User: How does a nanobody grip a site that mixes greasy side chains, exposed loop backbone and acidic residues? The target is a DUF29 domain-containing protein from Microcystis.

Target sequence: METNLYEQDYYLWLEKTISLLENRQFSELDLENLIEEIKDMSRRERQKLESLLTKLLEHLLKLTYWQSKRDYNKNKWRREILNFRIQIKRIISNKKDGTYNTNLASYLTEILEQCYEDACHLFVEGYGIDKRLLSATPMGAIDQILDENWFPEFLGED

Starting nanobody: QVQLVESGGGLVQPGGSLRLSCAASGFTSSPQAMGWYRQAPGKQRELVARFILEIDTDYADSVKGRFTISGDNAKNTVYLQMNSLKPEDTAVYYCNAKRIAEGNGSPIDKYWGQGTQVTVSS

Predicted starting complex, target first:
Amino acid sequence: METNLYEQDYYLWLEKTISLLENRQFSELDLENLIEEIKDMSRRERQKLESLLTKLLEHLLKLTYWQSKRDYNKNKWRREILNFRIQIKRIISNKKDGTYNTNLASYLTEILEQCYEDACHLFVEGYGIDKRLLSATPMGAIDQILDENWFPEFLGED
Amino acid sequence: QVQLVESGGGLVQPGGSLRLSCAASGFTSSPQAMGWYRQAPGKQRELVARFILEIDTDYADSVKGRFTISGDNAKNTVYLQMNSLKPEDTAVYYCNAKRIAEGNGSPIDKYWGQGTQVTVSS
């Protein structure tokens, strides 16, 4: 394969790369760019999980703490939370049997505290308050946070 | 052990003012919500004023413009400035605090003071 095809015409490069793989013509593969494309797919999935988990946690904070907009937004936030949960589960599920991919599920646990800190930071920036006023720990383990049947209790609920 | 102690109640004439104070002790971490409730004889306890995280306040319609809640969560203290008092404001006033407990599901612990009597009478 011509060494500059990847940069010159990405979609033609894809078509030729697929053809080479299907015909088992491995010596003609652009291995350097193919390996980088595979690595980039893994990075994109991890970055998407980080973004979705941070957004999910921020919305759970809204349901817990945000008094003045809650009556108008409660149902919208619940729908968004369920959508974030669905998207996360779709990424971490094995396509063959629907079980969770162990590495991606473990990754969620690994990033949980950092995503929670980021969600708290985003939440308080909208109010200009001290982050230390929020609960110092996440709402629970990943299983709790992804549970479609669970929503946090509102502090203003009587 | 958590304690909420109200002070500042008493007897006042209509149109008068009182300032209620609530001091909280024994919290391992600051409560996220604090407020005031009241209960008149023969009635259910009702919200008077509350704030969450210093972000926002909520007032009963019957006290808007007359009562002002203040304080901060980090100091575990809340105040209620009551102006233009009416006989209908006569009740026992209770301090309330809510704190998110550590644990799965973020359960909410609720705490009440013993109450302070406010009587508005000529």

Reply: It has to cover the nonpolar patches while giving polar groups partners. Initially, binder I52 and L53 in CDR2 lie against target Y65, while binder R50 and K98 pair with target D158. Numbering is sequential along each chain, not an antibody scheme. All structures and binding effects here are computed rather than measured.

User: What does I52->F do in the binder?

Reply: It is predicted to be deleterious. Isoleucine nestles among target Y65, Q67, F154 and L155. Phenylalanine keeps Q67 and L155 and reaches G156, but leaves both aromatics, suggesting that the ring fits poorly. The starting sequence remains the working design.

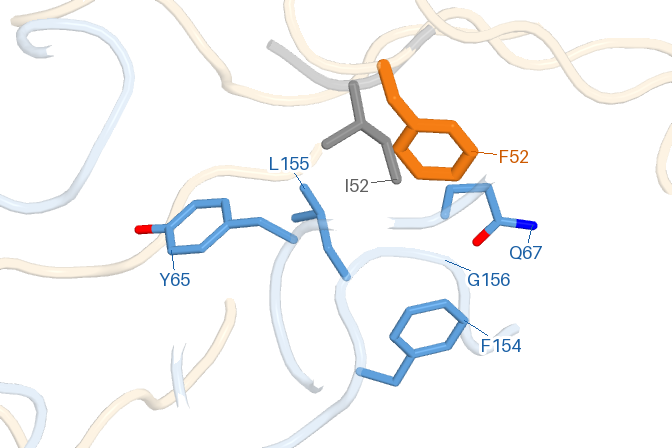
I52->F beside target Y65, Q67, F154 and L155, with the old side chain gray, the new one orange and target residues blue. The close-ups each come from a single predicted structure, whose polar contacts are dashed; some don't hold up in repeat predictions, and the text doesn't count them.

User: And G105->R, in CDR3?

Reply: The prediction is strongly deleterious. Glycine makes a backbone hydrogen bond with target M139, whereas the mutant cannot be placed reliably. The loop may need glycine's small size or flexibility here.

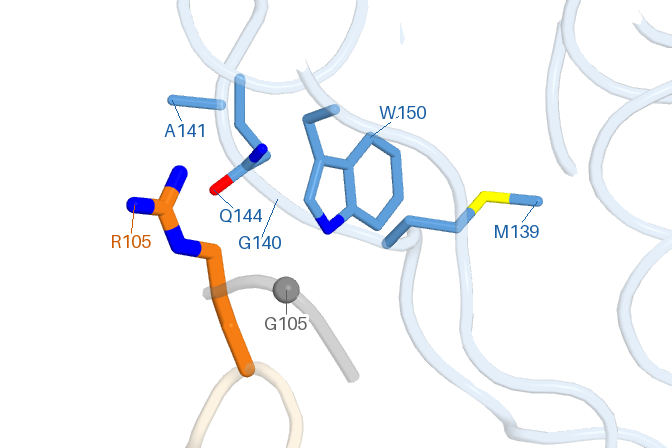
G105->R overlaid on the earlier pose, near target M139, Q144 and W150.

User: What about G103->D/S106->Q in that loop?

Reply: This pair is predicted to be highly deleterious. Binder G103 grazes target M139 and S106 rests against it; the mutant's binding position is uncertain. Crowding is plausible, but neither change can be blamed individually.

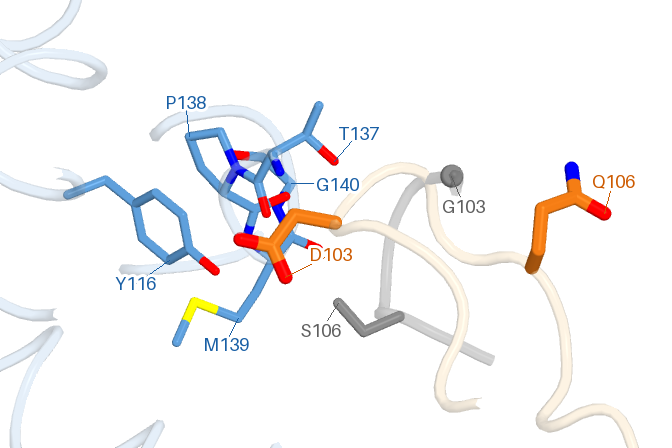
G103->D/S106->Q overlaid on the earlier pose, near target T137, P138 and M139.

User: How does D58->I in CDR2 fare?

Reply: It is predicted to be beneficial and enters the working design. Both residues lie against target Q67. Isoleucine may cover that side chain's nonpolar portion better, and it removes a negative charge near an acidic site.

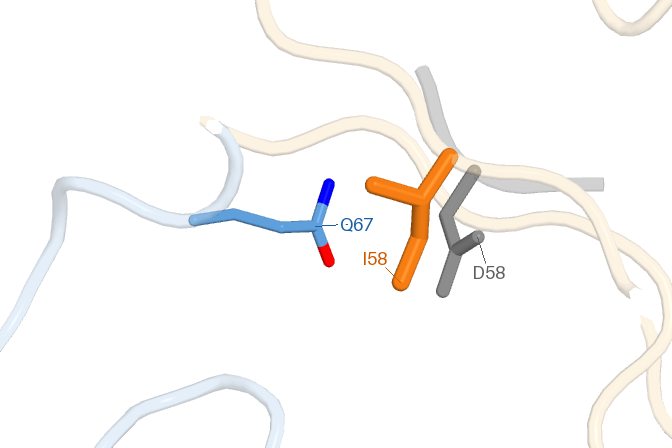
D58->I beside target Q67.

User: What happens with S106->G?

Reply: The predicted effect is neutral, so serine stays. Its packing and backbone hydrogen bond with target M139 disappear, as does the bond from binder G105. These contacts seem to contribute little overall.

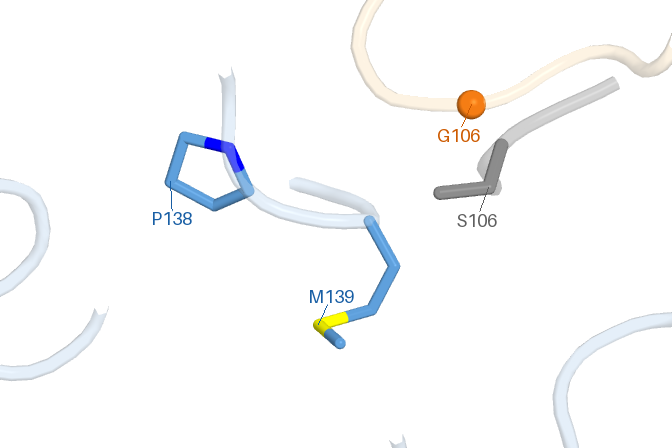
S106->G near target P138 and M139.

User: And its neighbor, P107->K?

Reply: That is predicted to be beneficial, and it is kept. Neither residue touches the target consistently, and binder G105 loses its bond to target M139, so contacts do not explain the gain. Loop flexibility or long-range attraction to the acidic target might.

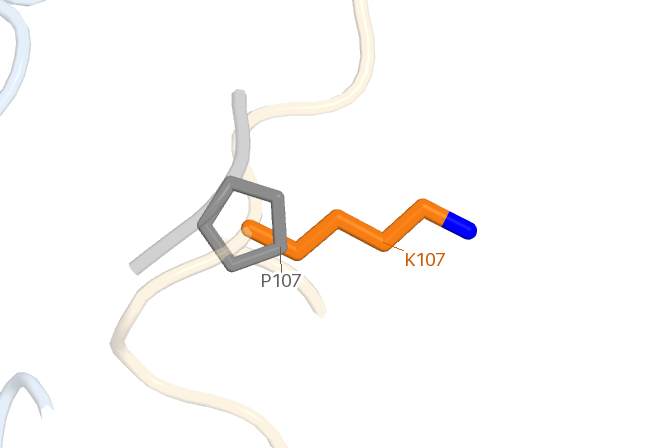
P107->K, with no target residue close enough to draw.

User: What does E54->R/T57->I do in CDR2?

Reply: Together they are predicted to be neutral and are not adopted. Binder position 54 still leans on target L133, and 57 still only brushes target Q67. Binder R50 gains a backbone hydrogen bond to Q67 and a salt bridge to target E157, without evident benefit.

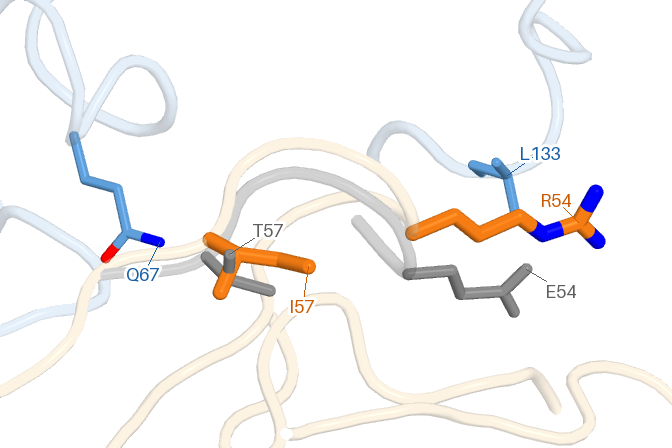
E54->R/T57->I near target L133 and Q67.

User: How about K98->R in CDR3?

Reply: The mutant is predicted to be deleterious, so lysine stays. Lysine now pairs with target E157 and bonds to the L155 backbone. Arginine bonds to both backbones and moves the salt bridge to target D158. Meanwhile, binder I52 loses target Q67, F154 and L155, which may account for the cost.

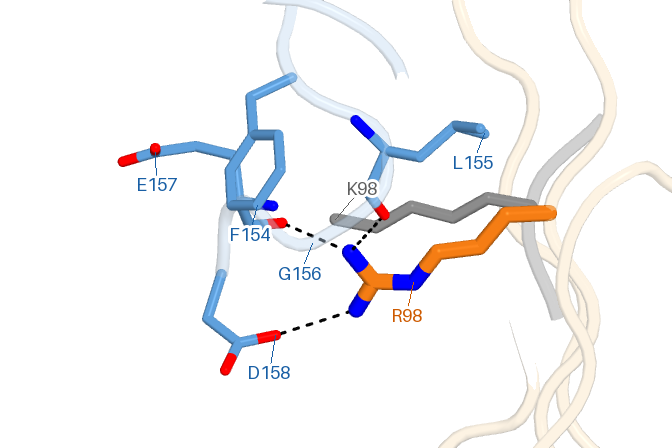
K98->R beside target L155, E157 and D158.

User: And I108->T, further along CDR3?

Reply: A neutral result is predicted, and isoleucine is retained. It packs against target E153 and L155, which the smaller threonine only skims. New hydrogen bonds from binder Q32 to target Y65 and S135 may compensate.

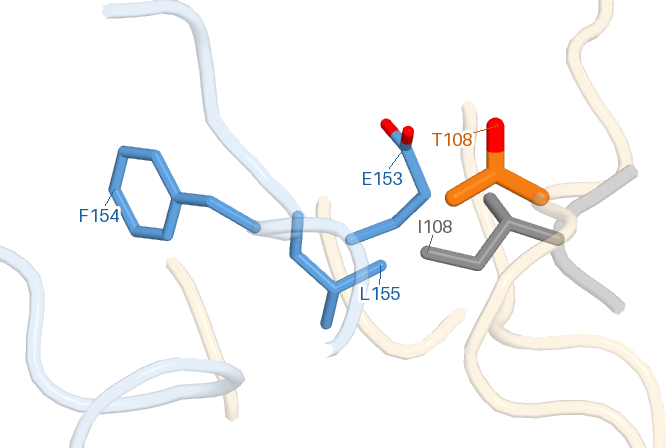
I108->T near target E153, F154 and L155.

User: What does S106->G do now that K107 is present?

Reply: It is again predicted to be neutral and is left out. Serine now only grazes target P138, M139 and Q144, while glycine makes a backbone hydrogen bond with M139. Gaining that bond seems to matter as little as losing it.

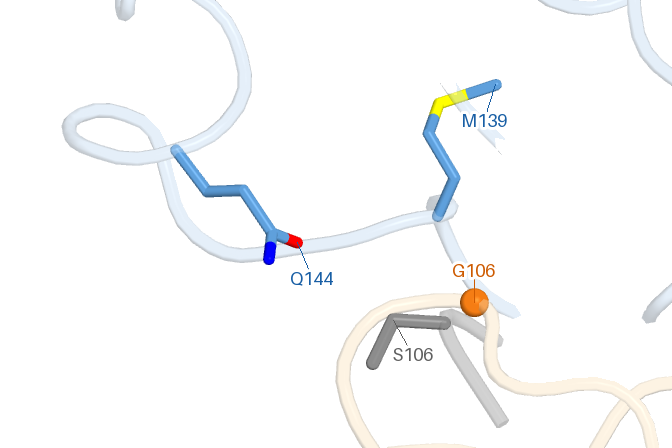
S106->G near target M139 and Q144.

User: And combined, as E54->R/S106->G?

Reply: The combination is predicted to be neutral, leaving the working design unchanged. Binder G106 again bonds to target M139, but R54 gives up the glutamate's contact with target L133 and scarcely reaches I129. Reversing that charge brings no apparent advantage in either pairing.

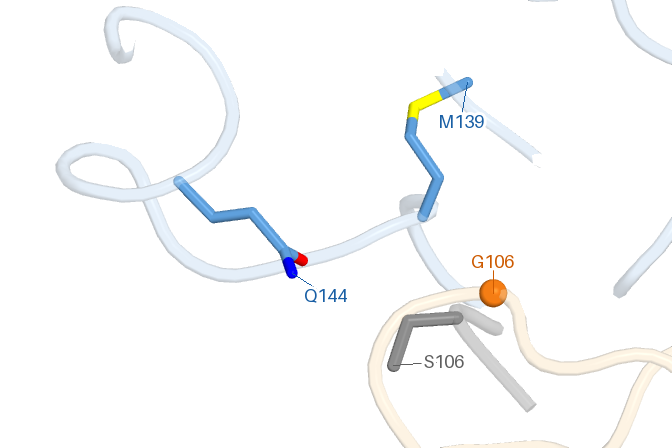
S106->G from this double mutant, near target M139 and Q144.

User: What about I52->W?

Reply: Tryptophan is predicted to be severely deleterious. Isoleucine's contacts with target Y65, Q67, F154 and L155 give way to an unreliable model of the complex. Taken with phenylalanine, this suggests too little room for aromatic rings.

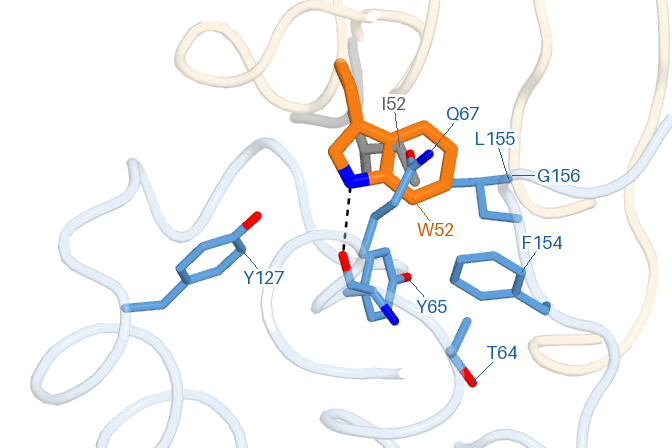
I52->W overlaid on the earlier pose, among target Y65, Q67, F154 and L155.

User: How does Q32->I/S106->V come out?

Reply: It is predicted to be strongly deleterious. Binder Q32, in CDR1, lies against target Y65 and L155, while S106 lightly touches the loop around target M139. No dependable pose emerges for the mutant. Either branched side chain could be responsible.

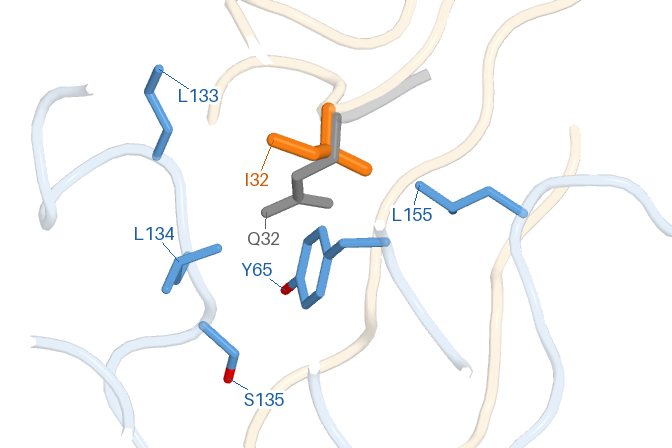
Q32->I from this double mutant, overlaid on the earlier pose near target Y65, S135 and L155.

User: What of E54->L/K98->R?

Reply: The pair is predicted to be beneficial, and both join the working design. Leucine keeps glutamate's contact with target L133, offering a nonpolar partner. Arginine again swaps the salt bridge from target E157 to D158, and binder Q32 gains hydrogen bonds to target Y65 and S135. Since K98->R alone is unfavorable, leucine probably helps, independently or by accommodating arginine; no mutant has E54->L alone.

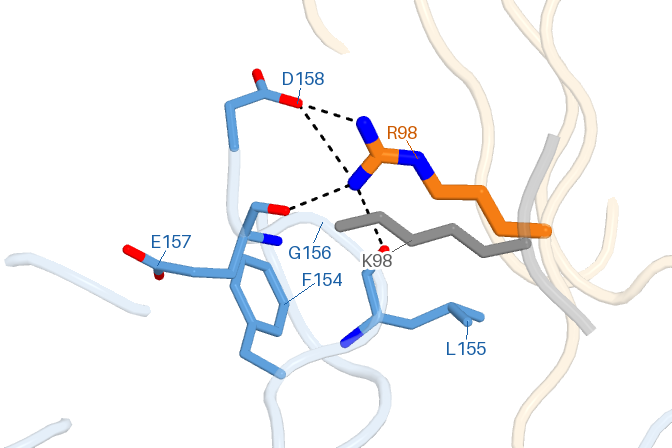
K98->R from this double mutant, beside target L155, E157 and D158.

User: What does E102->T do in CDR3?

Reply: The change is predicted to be deleterious and is dropped. Glutamate packs against target S135 and A136, bonding to the A136 and T137 backbone and the T137 side chain. Threonine holds no lasting contact, probably being too short. Binder Q32 also loses its bonds to target Y65 and S135.

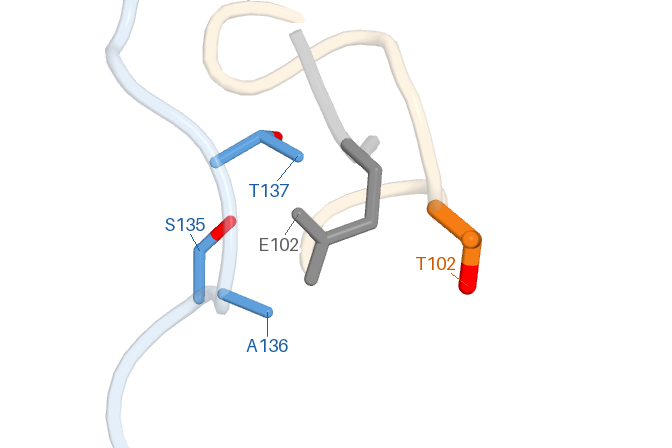
E102->T near target S135, A136 and T137.

User: And Q32->V/E102->W?

Reply: A large deleterious effect is predicted. Binder V32 touches target Y65 and L155 but loses glutamine's bonds to Y65, S135 and the L133 backbone. Binder W102 spreads across target L61, T64, Y116, S135, P138 and M139, but forfeits glutamate's hydrogen bonds. Extra packing apparently cannot replace the polar network, though the changes cannot be separated.

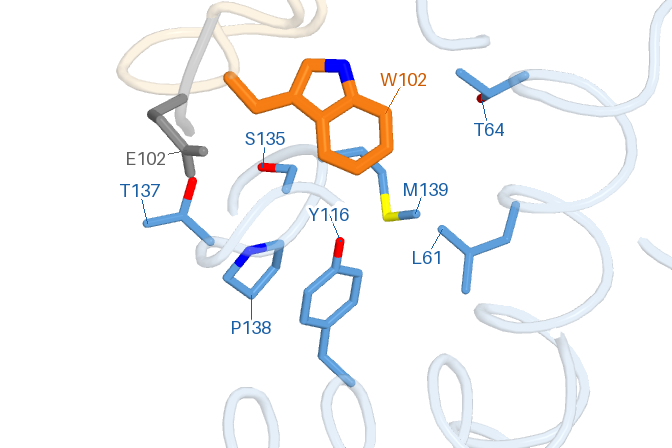
E102->W from this double mutant, among target L61, T64, Y116, S135, P138 and M139.

User: Which design is best overall?

Reply: The one carrying E54->L/D58->I/K98->R/P107->K. It is predicted to bind far better than the start, with a confidently modelled interface.

Final sequence: QVQLVESGGGLVQPGGSLRLSCAASGFTSSPQAMGWYRQAPGKQRELVARFILLIDTIYADSVKGRFTISGDNAKNTVYLQMNSLKPEDTAVYYCNARRIAEGNGSKIDKYWGQGTQVTVSS

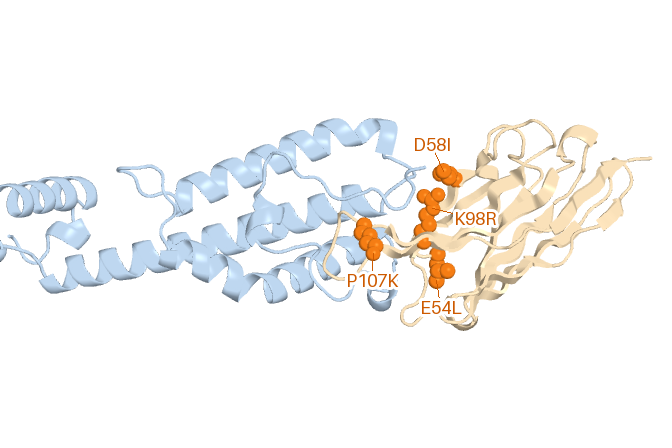
The final complex, with the target pale blue, the binder pale orange and side chains differing from the start as orange spheres.

User: So what does this target want from a binder?

Reply: The predictions favor aliphatic CDR2 side chains: I52 among target Y65, Q67, F154 and L155, L53 and L54 against target L133, and I58 against target Q67.

Around these, they favor polar partners. Binder Q32 bonds to target Y65 and S135, binder E102 to target A136 and T137, and binder R50 and D56 to target Q67. Binder position 98 supplies positive charge to the target's acidic tail, with arginine favored only alongside L54. Lysine is preferred to proline at binder position 107, despite making no steady contact.

They argue against aromatics at binder position 52, arginine for G105 and threonine for E102. Replacing Q32 with a branched hydrophobe or enlarging S106 also looks risky, although that evidence comes only from double mutants.